Designing a minibinder against TusD

Our target is TusD, a subunit of a bacterial sulfurtransferase complex. The site we're looking at combines a short strand with the helices and loops around it, and it is rich in lysine and arginine.

Here is the target: MKIGVMVLEGPYQHQAADSAYHFVKAALARGHEITGIFLFTDGVNLANRFISPPGERNLSEMYDELAGQGIDVVACTACAKFRGMKRDLAAANIRLSGLGSLAEMLQNSDRFVTFGD

And here is our starting binder, 85 residues long: GGKTLVYEKTYEYEGKKYTVRIEKRALGSINLAIEEDEYPIASVRAKNPEEVLKRFLKIIKEGIPLEVIKRIDWKEVREALLAAQ

A model of the two together, with the target as the first chain:
Amino acid sequence: MKIGVMVLEGPYQHQAADSAYHFVKAALARGHEITGIFLFTDGVNLANRFISPPGERNLSEMYDELAGQGIDVVACTACAKFRGMKRDLAAANIRLSGLGSLAEMLQNSDRFVTFGD
Amino acid sequence: GGKTLVYEKTYEYEGKKYTVRIEKRALGSINLAIEEDEYPIASVRAKNPEEVLKRFLKIIKEGIPLEVIKRIDWKEVREALLAAQ
Repeated sequence: MKIGVMVLEGPYQHQAADSAYHFVKAALARGHEITGIFLFTDGVNLANRFISPPGERNLSEMYDELAGQGIDVVACTACAKFRGMKRDLAAANIRLSGLGSLAEMLQNSDRFVTFGD
Repeated sequence: GGKTLVYEKTYEYEGKKYTVRIEKRALGSINLAIEEDEYPIASVRAKNPEEVLKRFLKIIKEGIPLEVIKRIDWKEVREALLAAQ
């Protein structure tokens, strides 16, 4: 099954980023394909490599690691610009792109799952 | 994943800087992106350079002035994508 994922909340706000991460790992372990993870609204903050609080798991690194493994992790550029996220703030492997890339991801997915409000 | 910058060119239009960037990525993929004043607008990442260019041309209509699209040397971009393969 081809599954796309959207994340609407940033790191350390609520459980959405952690839940989506574990969903992706479980889906892959069951032999599903992840067409991509689209970081939208506050979720774009997961692409900010400088959000690294001491004593906490580094969620940006975890999402960047997924991207480095070949999963298409995309942060919405309009949302990122609204939040002042220039290119140099972005994690190394996360792709920054607009709603055209979301449309492609939706078209390639059998299911599309949203985490967060 | 290491990345290697293969191509970078900046176009100035109406007080803003538009930068086209091509990077070779880990696992053999190629990333083609455009930004405005260091804010990313769009990017495509795939292993096949022709796929990268085709998809990129499809999605860049939004957020990029037509005059900038016309000024980009698409032949040079295509050649850089092929060289990154």

The binder's fourth strand lies along the target's strand, R95 to S97, while its nearby glutamates meet the target's K81, K86 and R87. Every structure and outcome I describe is a computed prediction, untested by experiment. Substitutions are always in the binder, and we compare each mutant with the baseline, meaning the best design so far.

1. Introducing I30L and I41E is predicted to raise binding. Position 30 has no lasting contact either way. On the fourth strand, glutamate 41 keeps the backbone hydrogen bond to target T77 and adds a salt bridge to target K81. That charge pairing is the likely benefit, though the substitutions aren't tested separately. Both enter the baseline.

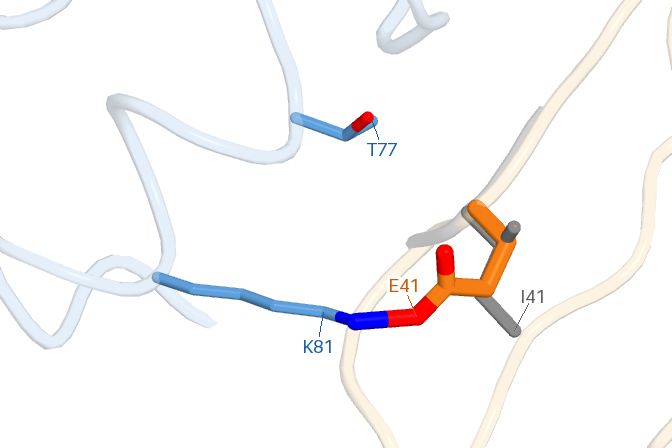
Here is I41E beside target T77 and K81, with the old side chain gray, the new one orange and target residues blue. Only one of the repeated predictions is pictured each time, with dashes for its possible hydrogen bonds; the discussion ignores those that don't recur across predictions.

2. The mutant with N31Q and D37E shows a predicted loss of affinity. Binder N31, on the third strand, only grazes target R95, and loop residue D37 has no regular partner. The mutant can't be placed reliably on the target, which those sparse contacts don't explain. We keep the baseline.

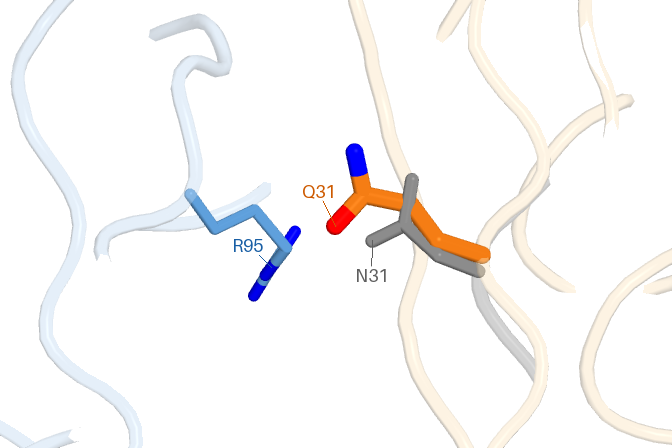
This is N31Q, shown with target R95.

3. I'd call E41Q with R45E a predicted loser for binding. Neutral glutamine 41 makes backbone hydrogen bonds but gives up the salt bridge to target K81. Further along the strand, glutamate 45 loses arginine's hydrogen bond to the target's N93 backbone and most of its contact with target R95. Either loss could matter.

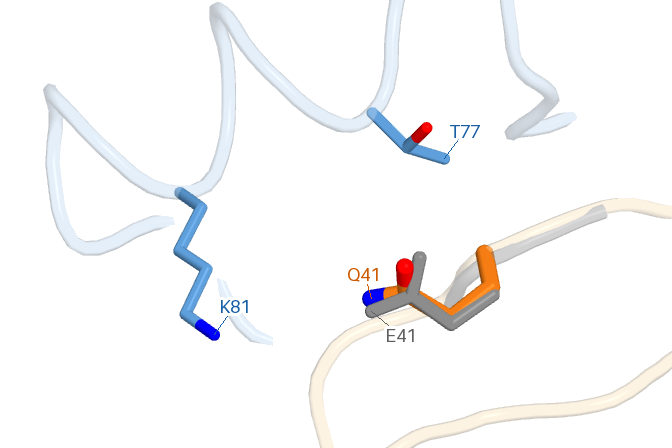
We see E41Q alongside target T77 and K81.

4. With L27N and N31Q in place, predicted binding rises. The binder's loop gives up the contact between leucine 27 and target Q69, while position 31 still just brushes target R95. The contacts offer no clear reason for the gain, but we carry both substitutions forward.

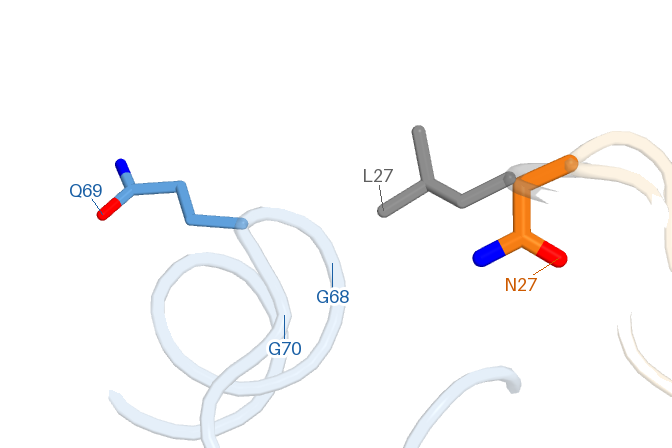
L27N appears with target G68, Q69 and G70.

5. For S43V, predicted binding is far lower. Serine 43, on the fourth strand, rests against target R95 and hydrogen-bonds along the target's R95, L96 and S97. With valine, no dependable binding arrangement emerges. Valine has no hydroxyl and branches close to the backbone, so I infer that it fits poorly between these closely paired strands.

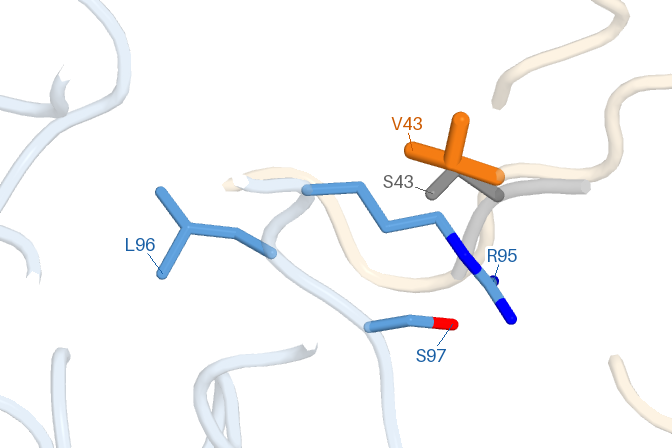
Here is S43V with target R95, L96 and S97.

6. I'd flag E41V with S43V as a large predicted loss of affinity. The valines remove both the charge that pairs with target K81 and the hydroxyl beside the target's strand, and the binder's placement becomes uncertain. S43V does comparable harm alone, so we can't judge E41V's share.

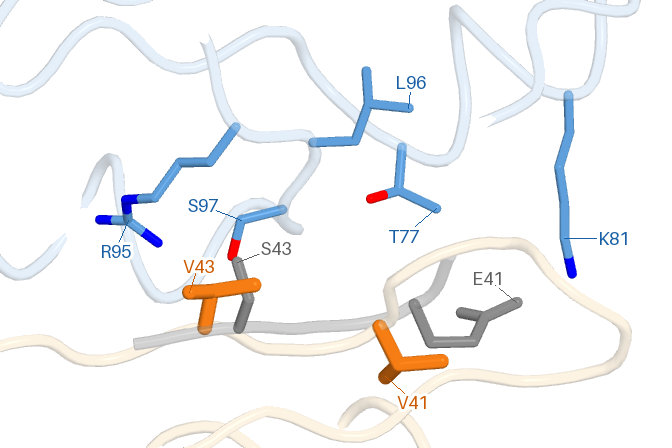
S43V and E41V are drawn with target T77, K81 and R95 to S97.

7. Introducing E14K and R71L is expected to raise binding. One reverses a charge in a binder loop, and the other removes a charge from the second helix. Neither position holds a target contact before or after, so the interface leaves this gain unexplained. Both join the baseline.

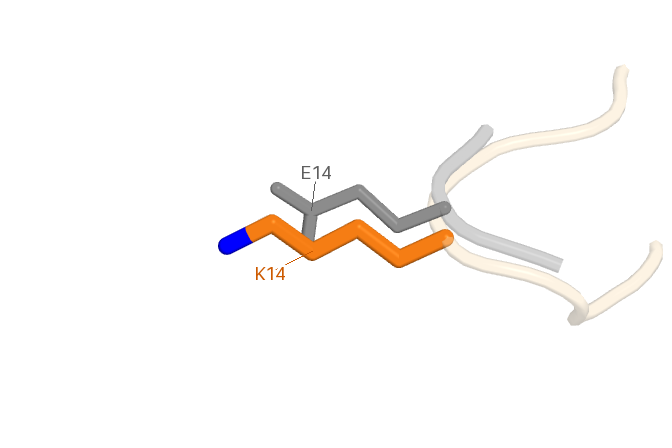
This is E14K, with no target residue close enough to draw.

8. The mutant carrying Y39W and A42K loses predicted affinity. On the fourth strand, tyrosine 39 lies against target K81, G84, M85 and K86; tryptophan no longer engages M85. Lysine 42, like alanine, only skims the target's strand, and binder E36 loses its salt bridge to target K81. The added bulk or positive charge may be unwelcome on this basic surface.

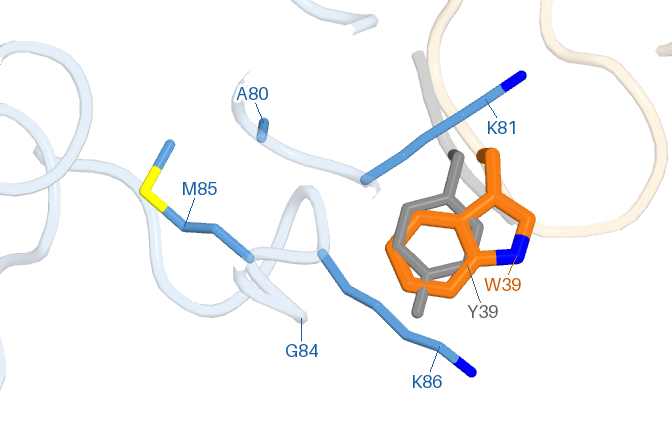
Y39W is shown among target A80, K81, G84, M85 and K86.

9. I'd call P40S with S43V a heavy loser for predicted binding. In the baseline, binder proline 40 nestles against target R87 and L96. Serine gives up that rigid ring, and the mutant finds no convincing position on the target. However, S43V alone could account for that.

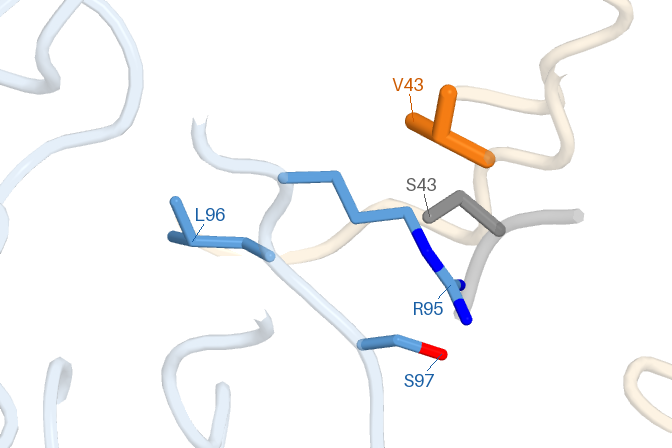
We see S43V beside target R95, L96 and S97.

10. With D37E in place, predicted binding falls. The loop keeps its negative charge, and the side chain grows by a single methylene group. Neither version contacts the target consistently here, so we have a preference for aspartate without an evident cause.

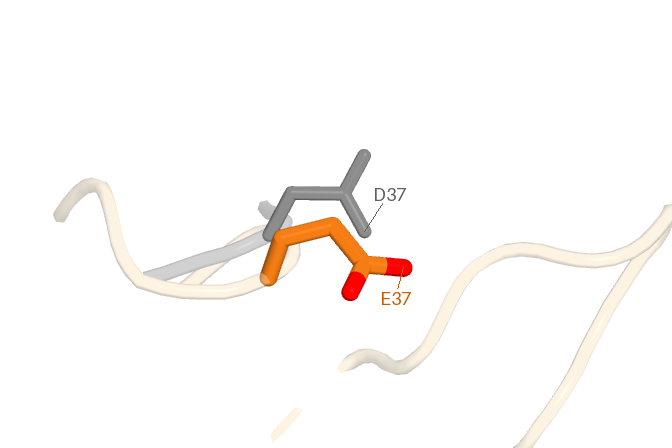
Here is D37E, with no target residue near enough to show.

11. For E35P with I59V, modelled binding is much lower. Proline removes the charge that pairs with target R87 and may distort the binder's third strand. In the first helix, valine shortens the side chain lying against target G100 and E104. The resulting complex is too uncertain to tell us which matters more.

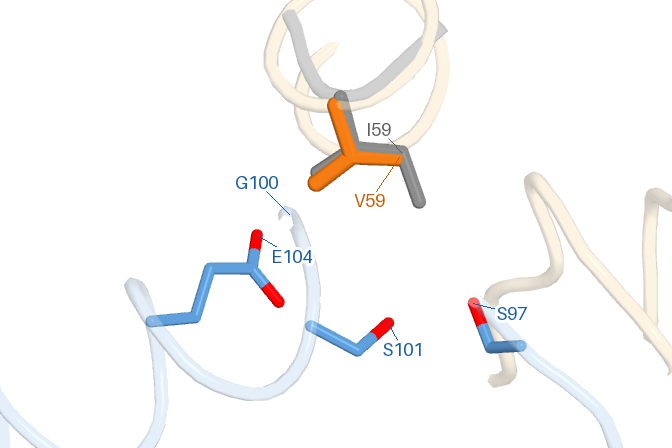
I59V, overlaid on the earlier design's pose, appears with target S97, G100, S101 and E104.

12. I'd flag I60A as a predicted affinity gain, and it enters the baseline. This first-helix position has no lasting target contact in either form. Elsewhere, binder D37 gains a salt bridge to target K86, and binder E38 gains a backbone hydrogen bond to target R87 while approaching the like-charged target D88. Binder E41 loses its backbone bond to target T77, and binder S43 its packing against target R95. Perhaps the smaller side chain lets the binder settle differently.

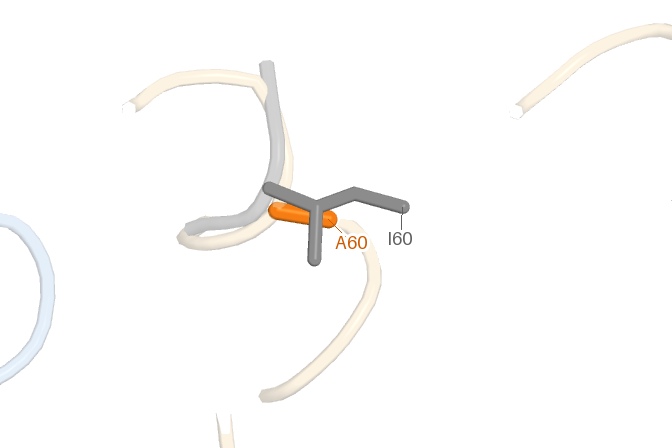
I60A is drawn with no target residue nearby.

13. Introducing G1I and I59T is predicted to lower binding sharply. The binder's first residue only brushes target A92 either way. Threonine 59, smaller and more polar than isoleucine, scarcely reaches target G100, and binder D37 loses its salt bridge. Glycine leaves a helix surface open for a larger side chain to cover, so I suspect that lost coverage contributes.

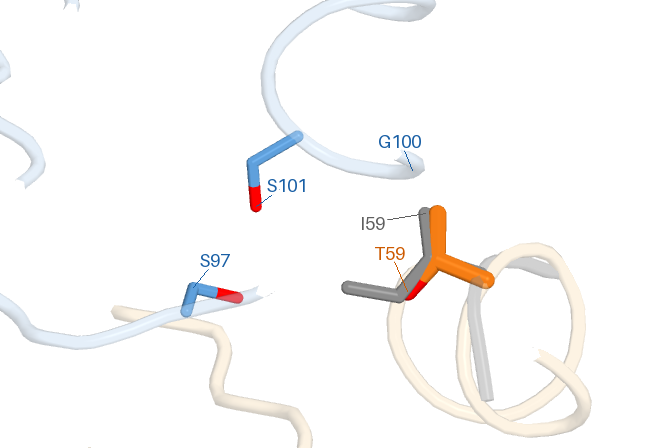
This is I59T with target S97, G100 and S101.

14. The mutant with R21F and R45L takes a large loss in predicted affinity. On the second strand, phenylalanine 21 stays against target R87 and removes a like-charge pairing. Leucine 45 stays against target R95 but cannot hydrogen-bond to the target's N93 backbone. Polar contacts shift elsewhere too, with gains at binder K3 and E23 and losses at R25, D37 and E38. Relieving repulsion apparently doesn't cover the cost.

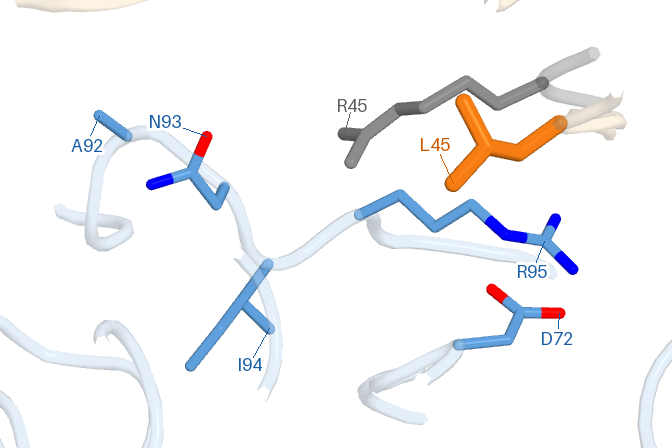
R45L is shown with target D72 and A92 to R95.

15. I'd call E38S with E41R a loser by a wide margin in predicted binding. Serine 38, in the loop, retains little contact with target K86. Arginine 41 makes backbone hydrogen bonds but forfeits the salt bridge to target K81. Together they make the binder more positive opposite these lysines, which plausibly explains the drop.

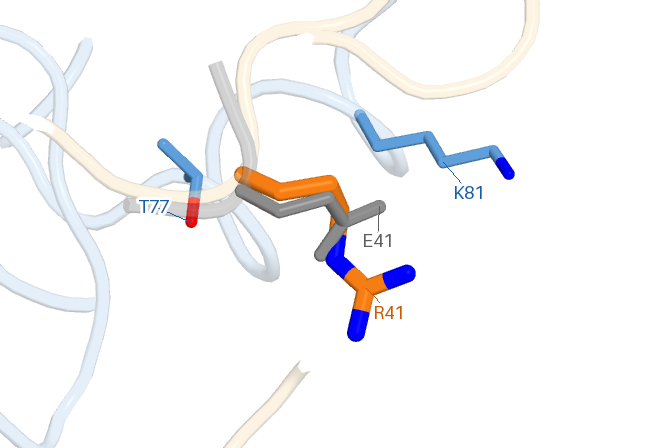
Here is E41R beside target T77 and K81.

16. With G15K and L32A in place, computed binding falls steeply. Neither position engages the target before or after, although binder D37 loses its bridge to target K86. Replacing a flexible loop glycine or trimming a third-strand leucine might disturb the binder's own fold, but the contacts can't settle that.

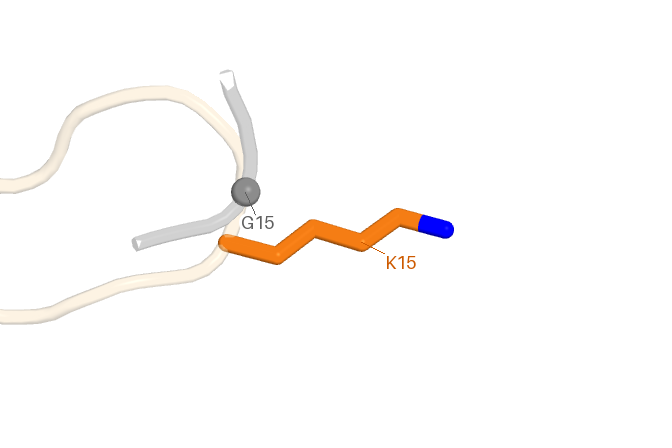
We see G15K, with no target residue within drawing range.

17. For E35S with Y39H, expected binding is far lower. Serine can't reproduce glutamate's salt bridge to target R87, and histidine offers a smaller ring to the target patch around G84 and M85. Both are plausible costs, but the mutant yields no trustworthy complex in which to check them.

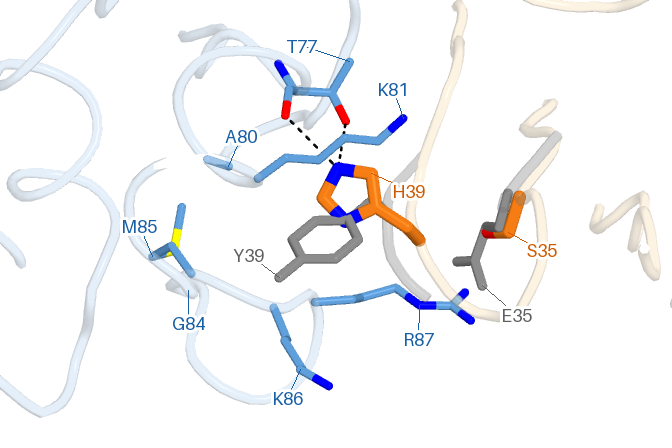
Y39H and E35S appear with target residues including K81 and G84 to R87.

18. I'd flag S43V with V44F as a large predicted loss. Binder valine 44 only grazes target R95, and with phenylalanine there and valine at 43, the binder has no well-defined placement. The larger neighbour evidently doesn't rescue S43V.

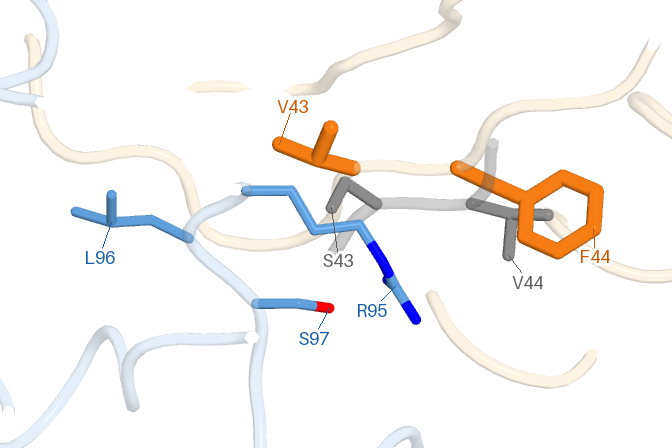
S43V and V44F are shown beside target R95, L96 and S97.

19. Introducing S43Q and I59H is predicted to lower binding. Glutamine 43 still hydrogen-bonds to target R95 and L96, but lets go of target S97. Histidine 59 covers target G100 and adds a hydrogen bond to target E104. Meanwhile, binder R25 and D37 lose their links to target A92 and K86, which may outweigh the new contacts.

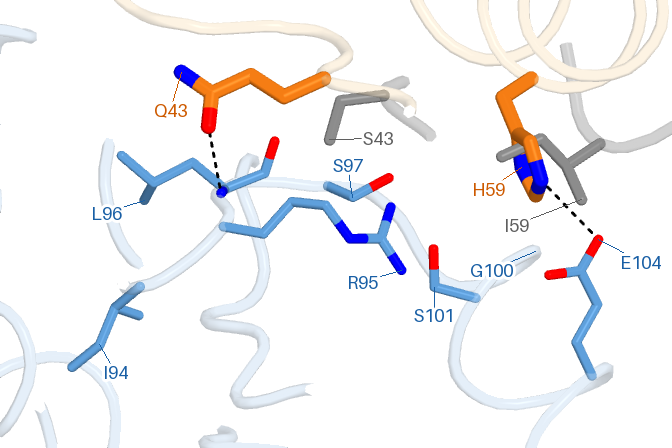
Here are S43Q and I59H with target I94 to S97, G100, S101 and E104.

Our best design is therefore mutant 12, which carries E14K, L27N, I30L, N31Q, I41E, I60A and R71L. Its predicted binding is far better than the starting binder's, and its interface is modelled with confidence.

Here is its sequence: GGKTLVYEKTYEYKGKKYTVRIEKRANGSLQLAIEEDEYPEASVRAKNPEEVLKRFLKIAKEGIPLEVIKLIDWKEVREALLAAQ

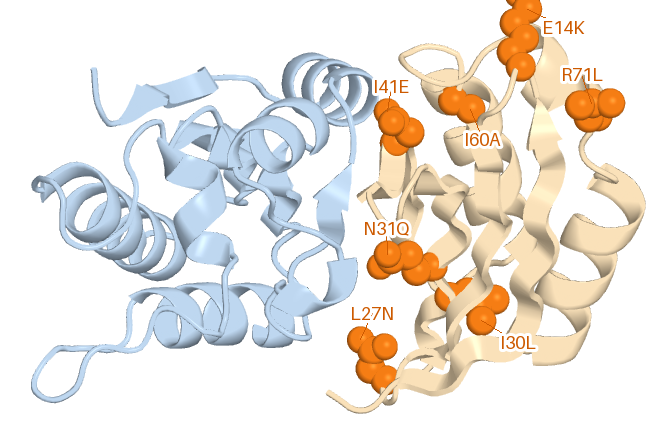
The whole final complex shows the target in pale blue, the binder in pale orange and the side chains that differ from the start as orange spheres.

So what does TusD want? The predictions favor a binder strand hydrogen-bonded along the target's R95 to S97, with a small, polar serine at binder position 43. They also favor acidic side chains facing the basic patch: binder E36 and E41 for target K81, binder D37 for target K86, and binder E35 for target R87.

Around these, the preferred binder keeps tyrosine 39 and proline 40 for close packing, arginine 45 to reach the target's backbone, and a hydrophobic isoleucine 59 over target G100. Much of that evidence comes from paired substitutions, so individual roles remain inferences. Positions without direct contacts matter too, as the preference for alanine at 60 shows.

The predictions argue most clearly against valine at 43, and also against lengthening aspartate 37 to glutamate. More tentatively, they advise against removing the acids opposite the basic patch, changing the ring at 39, or shrinking the side chain at 59.